Shaping a minibinder against an inhibitor of vertebrate lysozyme

An arginine offers its positive charge from a helix of our target, an inhibitor of vertebrate lysozyme from Acetobacteraceae. Around it are glutamines, and farther along lie a valine, a leucine and a methionine. Every structure and outcome here comes from a computer model, with nothing measured at the bench.

The target sequence: MNITRLIPALLACAAFQAASAATPPTTADLANMQGFRQAYQAMVTLPSWVMTAHATSVPVSDLSIEGKSYLLGHMCRQHDCAAEQLEVVFAKDHSAAWGLLSIKRNGPLKQDFLGEPDAEMQKILLKAYQDNNPAD

The starting 91-residue binder: SLAELHSALKAEAKRIMAGLFKISNELEAIYLKLKEELKGDEEKIEELKEKYEEKMEALSEVQDVVAEKYEGLVNIVEELMEIERKLNGEN

Predicted structure:
């Protein structure tokens, strides 16, 4: 009788332990994952590091907009992060991705929206840029 | 004009890269279909995966080179456009 009561508790602990090991993917890794890759590829243009997602990047974070779920990411040009940055939002349902490309090359900041974000998404992307560039 | 060349190069880069992405995405779709057909044969699935990964790496190298070459061409045109603007004195 006593032995059977201990086995269920050990299995529950193992399952709980496995679930706590997950970490979010980096933005570049997510952009290359099945499902997300197609939405990302539809959004992008030059420069080359944006098109291929070969970049210095951070883990994505959860974003909720009016009850719908998204992932927010950030990437930048390797060895030149201050000069060329991308904020990106992925729909968790793989339907689309939207970006803000920010370049400070030989002049004032130039920003281009990628993937035709609406006004609300544009504000989210601009806020993400400001959060990543507080000295600006 | 330099402005027309600039626009044309950016459009061409996007078109060529979209084609390269389509090839990679089609290869993935074929891989997933073959993997499903091989259900239960883990040794053949692993062999298929190794071949798939080799092909995807080769395609990724092509994508990198093509994107980098177009970026370089666009950067040259942008530099020439800036020189042209300065020579015209913005009159």
């Amino acid at each position: 009788m006593n032995i059977t009561r201990l086995i269920p508790a050990l299995l529950a602990c193992a399952a709980f332990q496995a679930a706590s090991a997950a970490t979010p993917p980096t933005t570049a890794d997510l952009a290359n994952m099945q499902g997300f890759r197609q939405a990302y590829q539809a959004m992008v243009t030059l420069p080359s590091w944006v098109m291929t997602a070969h970049a210095t990047s951070v883990p994505v974070s959860d974003l909720s907009i009016e009850g719908k779920s998204y992932l927010l990411g950030h990437m930048c040009r390797q060895h030149d992060c201050a000069a060329e940055q991308l904020e990106v939002v992925f729909a968790k349902d793989h339907s689309a991705a939207w970006g803000l490309l920010s370049i400070k090359r030989n002049g004032p900041l130039k920003q281009d929206f990628l993937g035709e974000p609406d006004a609300e998404m544009q504000k989210i992307l601009l806020k993400a840029y400001q959060d990543n560039n507080p000295a600006d | 004009s330099l402005a027309e060349l600039h626009s044309a190069l950016k459009a061409e880069a996007k078109r060529i890269m979209a084609g390269l992405f389509k090839i990679s995405n089609e290869l993935e779709a074929i891989y997933l279909k073959l993997k499903e057909e091989l259900k239960g044969d883990e040794e053949k699935i692993e062999e298929l995966k190794e071949k798939y990964e080799e092909k995807m790496e080769a395609l990724s190298e092509v994508q990198d080179v093509v994107a980098e070459k177009y970026e370089g061409l666009v950067n040259i045109v942008e530099e020439l456009m800036e020189i042209e603007r300065k020579l015209n004195g913005e009159n």

The binder meets the site with two helices. The first runs past target Leu46, Met51, Gln41 and Arg37, while the second also reaches Ser48, His54 and Arg77. Each variant carries substitutions in the binder and is compared with the parent, the best design so far.

What does Lys14His do in the first helix? It is predicted to diminish binding. Lysine hydrogen-bonds to the backbone of target Val44, whereas histidine only grazes Val44 and Met51, perhaps because it is shorter and less flexible.

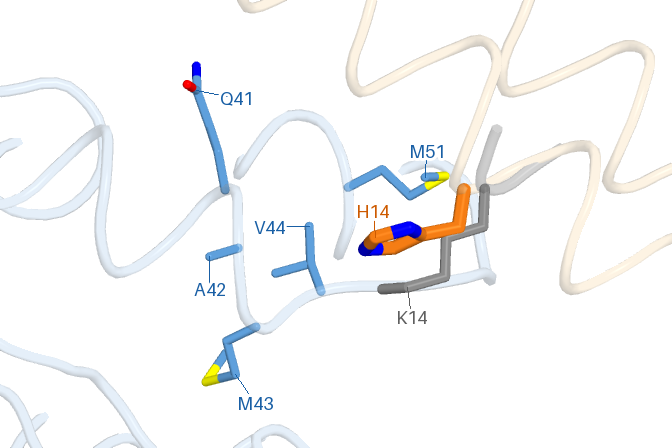
Lys14His near target Val44 and Met51, with the old side chain gray, the new one orange and target residues blue. In every panel, a dashed line is a polar contact in that particular model; the discussion ignores those that don't recur across predictions.

How does Ala13Glu/Lys14Arg/Val74Ala fare? Computed binding goes down sharply. Glu13 and Arg14 hydrogen-bond to target Ser48 and Thr45, but Ala74 gives up valine's packing on target Leu46, and the binder shifts. Charge beside that leucine and lost nonpolar contact are both plausible costs.

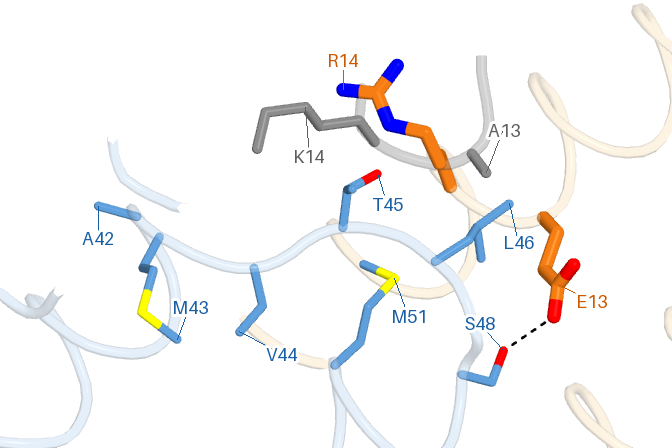
Ala13Glu and Lys14Arg with target Thr45, Leu46 and Ser48.

Does Tyr70Asn matter in the second helix? Yes, it is predicted to be damaging. Both side chains merely brush target Leu46, so the contacts offer no explanation.

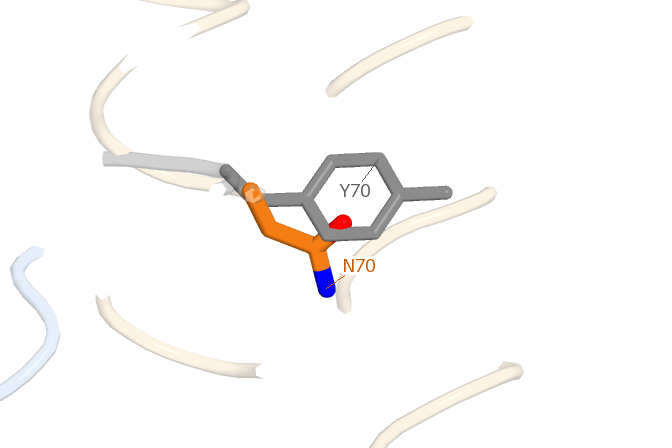
Tyr70Asn, with no target residue close enough to draw.

What about Ser24Glu in the first helix? This is predicted to boost binding. Serine has no steady partner, but the longer, negatively charged glutamate lies against target Arg37, forms a salt bridge with it and hydrogen-bonds to Gln41. These gains apparently outweigh the loss of binder Lys14's backbone bond, and the variant becomes the parent.

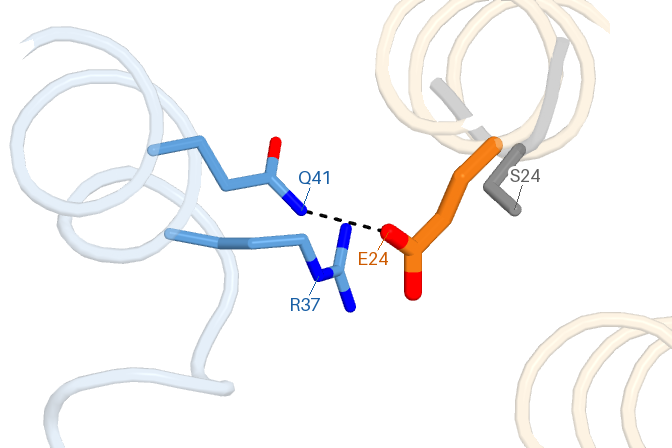
Ser24Glu with target Arg37 and Gln41.

Is there room for Phe21Trp/Leu32Phe/Ala67Leu? Computed binding drops. Trp21 keeps target Gln41 and Met51 but loses Val44, Phe32 leaves Gln34, and Leu67 trades Ser48 for Met51. The added bulk may be what moves the binder, which separates its Glu24 from target Arg37 and Gln41.

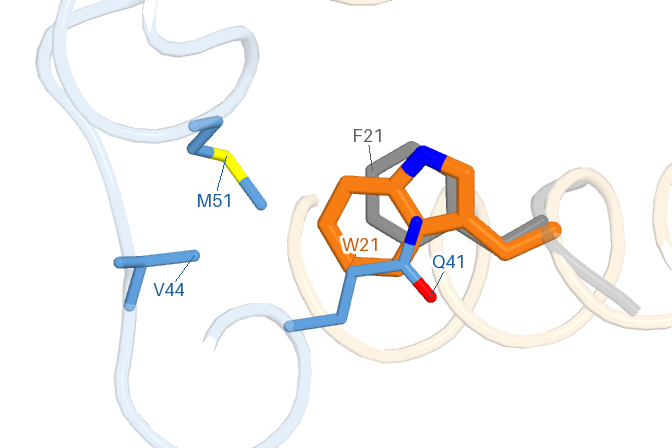
Phe21Trp with target Gln41, Val44 and Met51, the old binder overlaid on the new pose.

What follows from Lys14Arg/Glu24Pro/Ala67Val? The trio is predicted to be severely damaging. Arg14 bonds to the target backbone and Val67 adds contact with target Met51 and Thr52, but the pose changes. Proline cannot make glutamate's salt bridge or hydrogen bond and tends to distort helices, making it a likely culprit.

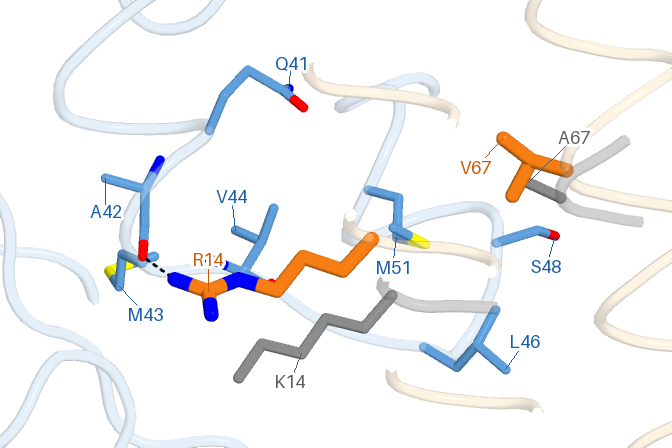
Lys14Arg and Ala67Val with target Ala42, Val44, Ser48 and Met51.

How about Lys14Gly/Glu28Tyr/Glu68Ser? Computed binding falls. Tyr28 still rests on target Gln34 but cannot replace the salt bridge to Arg37, and the binder repositions. Positions 14 and 68 have little contact to lose, though glycine may also loosen the helix.

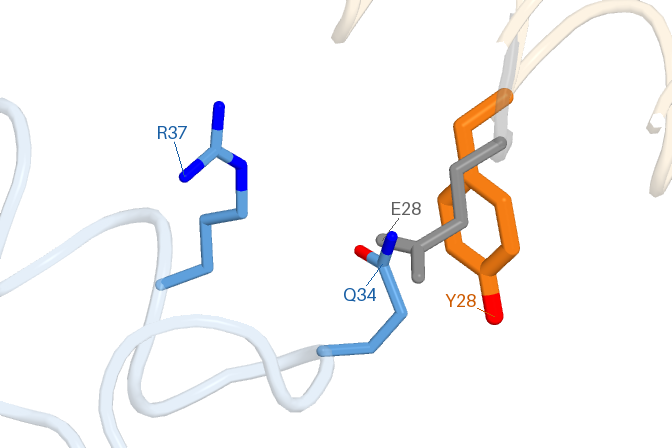
Glu28Tyr with target Gln34 and Arg37.

Where does Met17Arg/Glu28Gln/Glu68Asp lead? It is predicted to diminish binding greatly. Arg17 hydrogen-bonds to target Gln41 and the Met51 backbone, and Asp68 to Ser48. Neutral Gln28, however, loses both target Arg37 and Gln34, and binder Phe21 slides off Val44 and Met51. The new hydrogen bonds seem to be poor compensation.

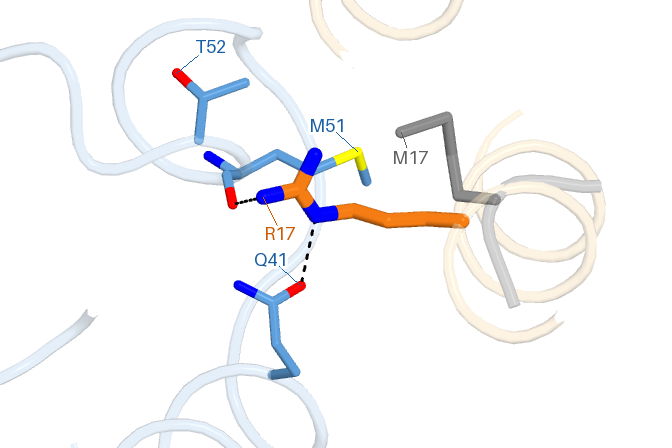
Met17Arg with target Gln41, Met51 and Thr52, the old binder superposed on the new pose.

What comes of Met17Leu/Asn25Thr/Asp64Asn? Computed binding plunges, conservative as the substitutions look. Leu17 still packs against target Met51, but Thr25 loses the hydrogen bond to Gln41 and Asn64 the one to His54. With a polar link gone from each helix the binder shifts, though no single substitution can be blamed.

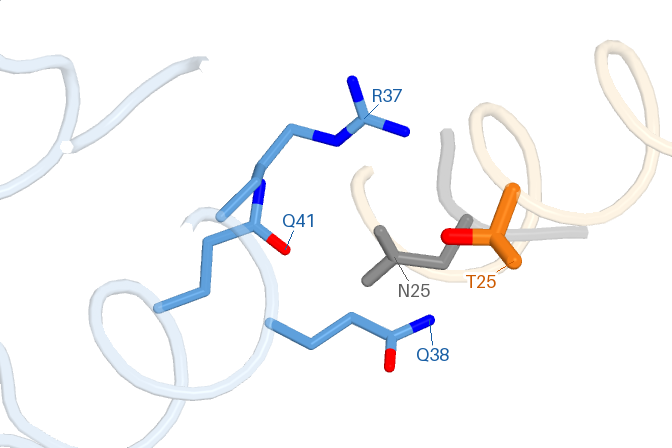
Asn25Thr with target Arg37, Gln38 and Gln41.

And Phe21Leu/Glu24His/Asp64Tyr? This set is predicted to be highly damaging. In an altered pose, Leu21 leaves target Val44 and Met51 for Arg37 and Gln38. His24 hydrogen-bonds to Arg37 without a salt bridge, and Tyr64 leans on target His54 without aspartate's hydrogen bond. Mere contact appears not to replace the two acids' pairings.

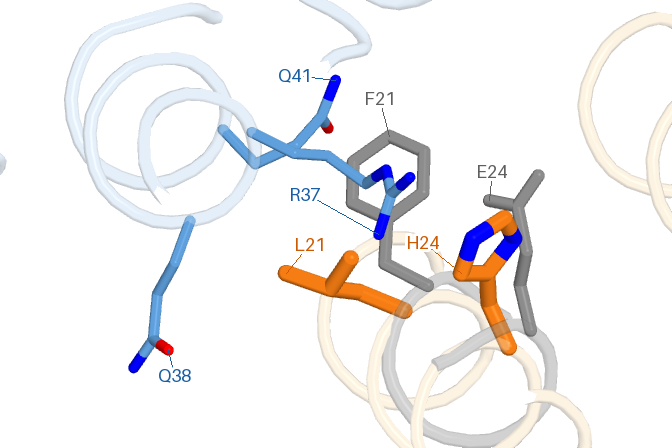
Phe21Leu and Glu24His with target Arg37, Gln38 and Gln41, the old binder laid over the new pose.

Can the first helix take Ala13Tyr? Computed binding goes down steeply. Tyrosine reaches target Met51 as well as Leu46, but binder Phe21 loses Val44 and binder Glu71 loses its salt bridge to Arg77. The ring may be too large to fit without disturbing its surroundings.

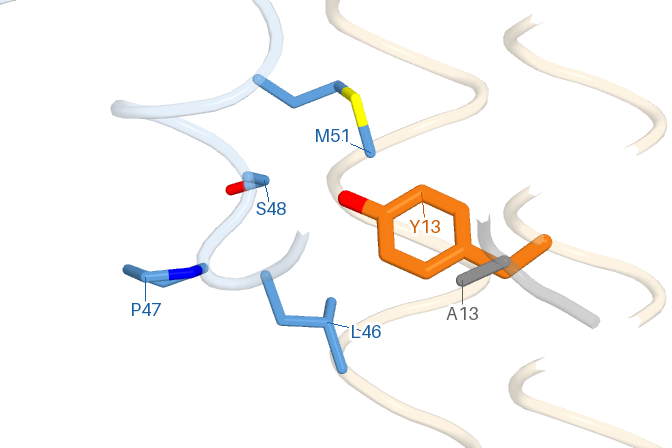
Ala13Tyr with target Leu46, Pro47, Ser48 and Met51.

What happens with Met17Asp/Glu24Asp/Leu32Thr? It is predicted to diminish binding heavily. The shorter Asp24 keeps the salt bridge to target Arg37 but loses its packing there and its bond to Gln41. Thr32 lets go of target Gln34, and Asp17 puts a charge against nonpolar Met51, probably an unfavorable match.

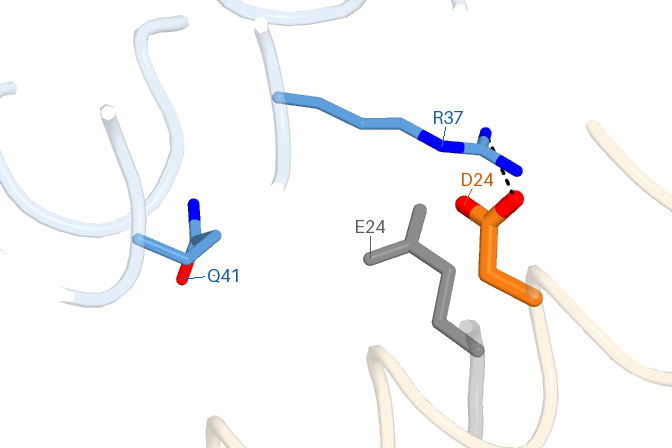
Glu24Asp with target Arg37 and Gln41.

How does Ala67Asn play out in the second helix? It is predicted to be very damaging. Asparagine touches target Met51 in addition to Ser48, but the binder moves and its Glu24 loses the salt bridge to Arg37. A larger, polar group here seems to unsettle even distant parts of the interface.

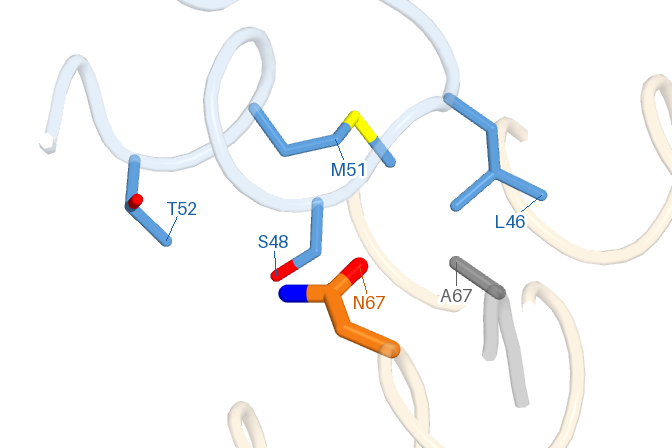
Ala67Asn with target Leu46, Ser48, Met51 and Thr52.

What is the effect of Asn25Phe? Computed binding declines sharply. The ring lies against target Gln38 and Gln41 but cannot make asparagine's hydrogen bond. Binder Glu28 also loses its salt bridge and Phe21 its nonpolar partners, suggesting that this spot suits a compact amide.

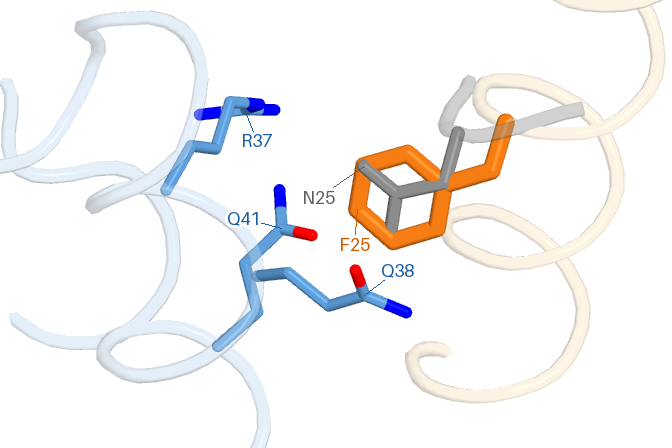
Asn25Phe with target Arg37, Gln38 and Gln41.

Does Met17Phe make a difference? It is predicted to diminish binding. Either side chain packs against target Met51, but with the ring present, neighboring binder Phe21 no longer does. Flexible methionine may fit the space better, though the contacts leave this uncertain.

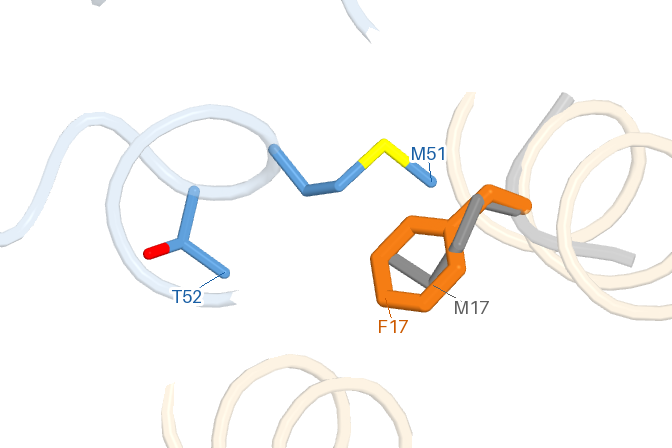
Met17Phe with target Met51 and Thr52.

How do the aromatics of Lys14Trp/Asn25Phe/Val74Tyr do? Computed binding goes far down. Trp14 bonds to the backbone of target Gln41 and Tyr74 stays on Leu46, but the binder shifts and Phe25 ends up against Gln34. Positions 24 and 25 both lose their bonds to Gln41. Asn25Phe is costly alone, so it could account for much of this.

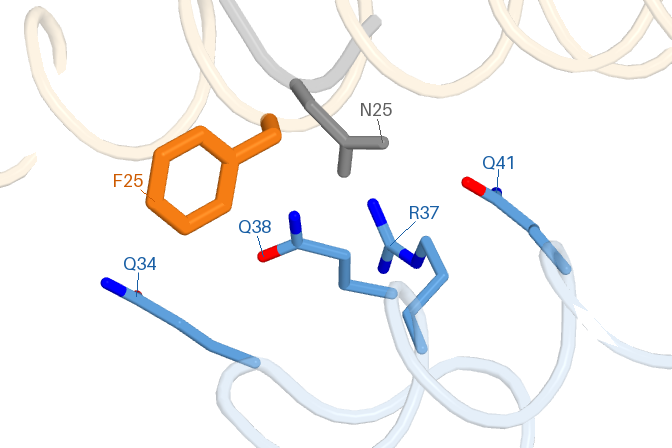
Asn25Phe with target Gln34, Arg37, Gln38 and Gln41.

What does Ala13Val/Gln63Met/Leu73Lys bring? It is predicted to be advantageous, and becomes the parent. Val13 spans target Leu46 and Met51, although binder Phe21 loses Met51. Position 63 only skims target Thr52 before and after, and position 73 has no steady contact. Valine, reaching the same pair as tyrosine with less bulk, is the likeliest contributor, but is not tested alone.

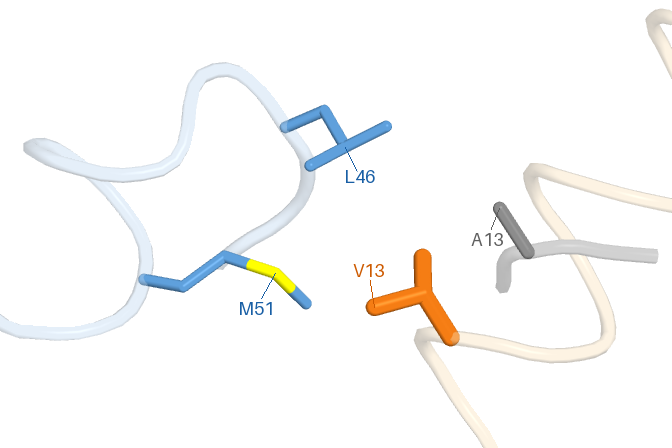
Ala13Val with target Leu46 and Met51.

What of Ala18Lys/Ala29Ser/Leu59Ile? It is predicted to be tolerated, with essentially no change in binding. None of these positions has a lasting target contact before or after, which probably explains the indifference. The parent stays.

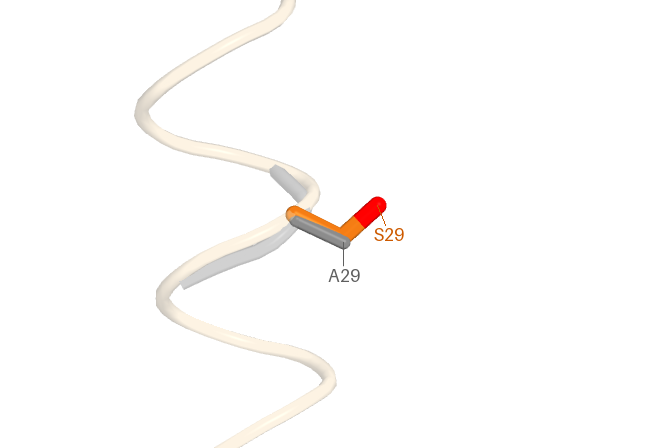
Ala29Ser, with no target residue near enough to show.

The best design overall carries Ala13Val/Ser24Glu/Gln63Met/Leu73Lys. Its interface is modelled with confidence, and its predicted binding is far better than the starting design's.

Its sequence: SLAELHSALKAEVKRIMAGLFKIENELEAIYLKLKEELKGDEEKIEELKEKYEEKMEALSEVMDVVAEKYEGKVNIVEELMEIERKLNGEN

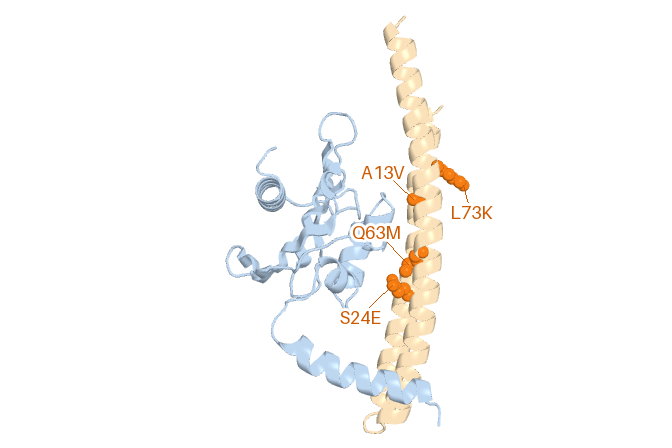
The final complex, with the target pale blue, the binder pale orange and side chains that differ from the start as orange spheres.

So what does this target want? At the polar end, the predictions favor glutamates at binder positions 24 and 28 to pair with target Arg37, and an asparagine at 25 that joins Glu24 in bonding to Gln41. Binder Leu32 rests on Gln34. Over target Val44, Leu46 and Met51, they favor nonpolar side chains of fitting size: the binder's Val13, Met17, Phe21 and Val74.

On the second helix, the favored design keeps position 67 small against target Ser48. Its Ser60 and Asp64 hydrogen-bond to target His54, and its Glu71, never varied here, links Ser48 and Arg77. Tyr70 is worth keeping despite its scant contact.

The predictions argue against aromatic rings at binder positions 13, 17 and 25, asparagine at 67 and, less directly, charges at 13 or 17 and removal of the acids facing Arg37. An added contact seems to help only when the main pairings across the interface survive it.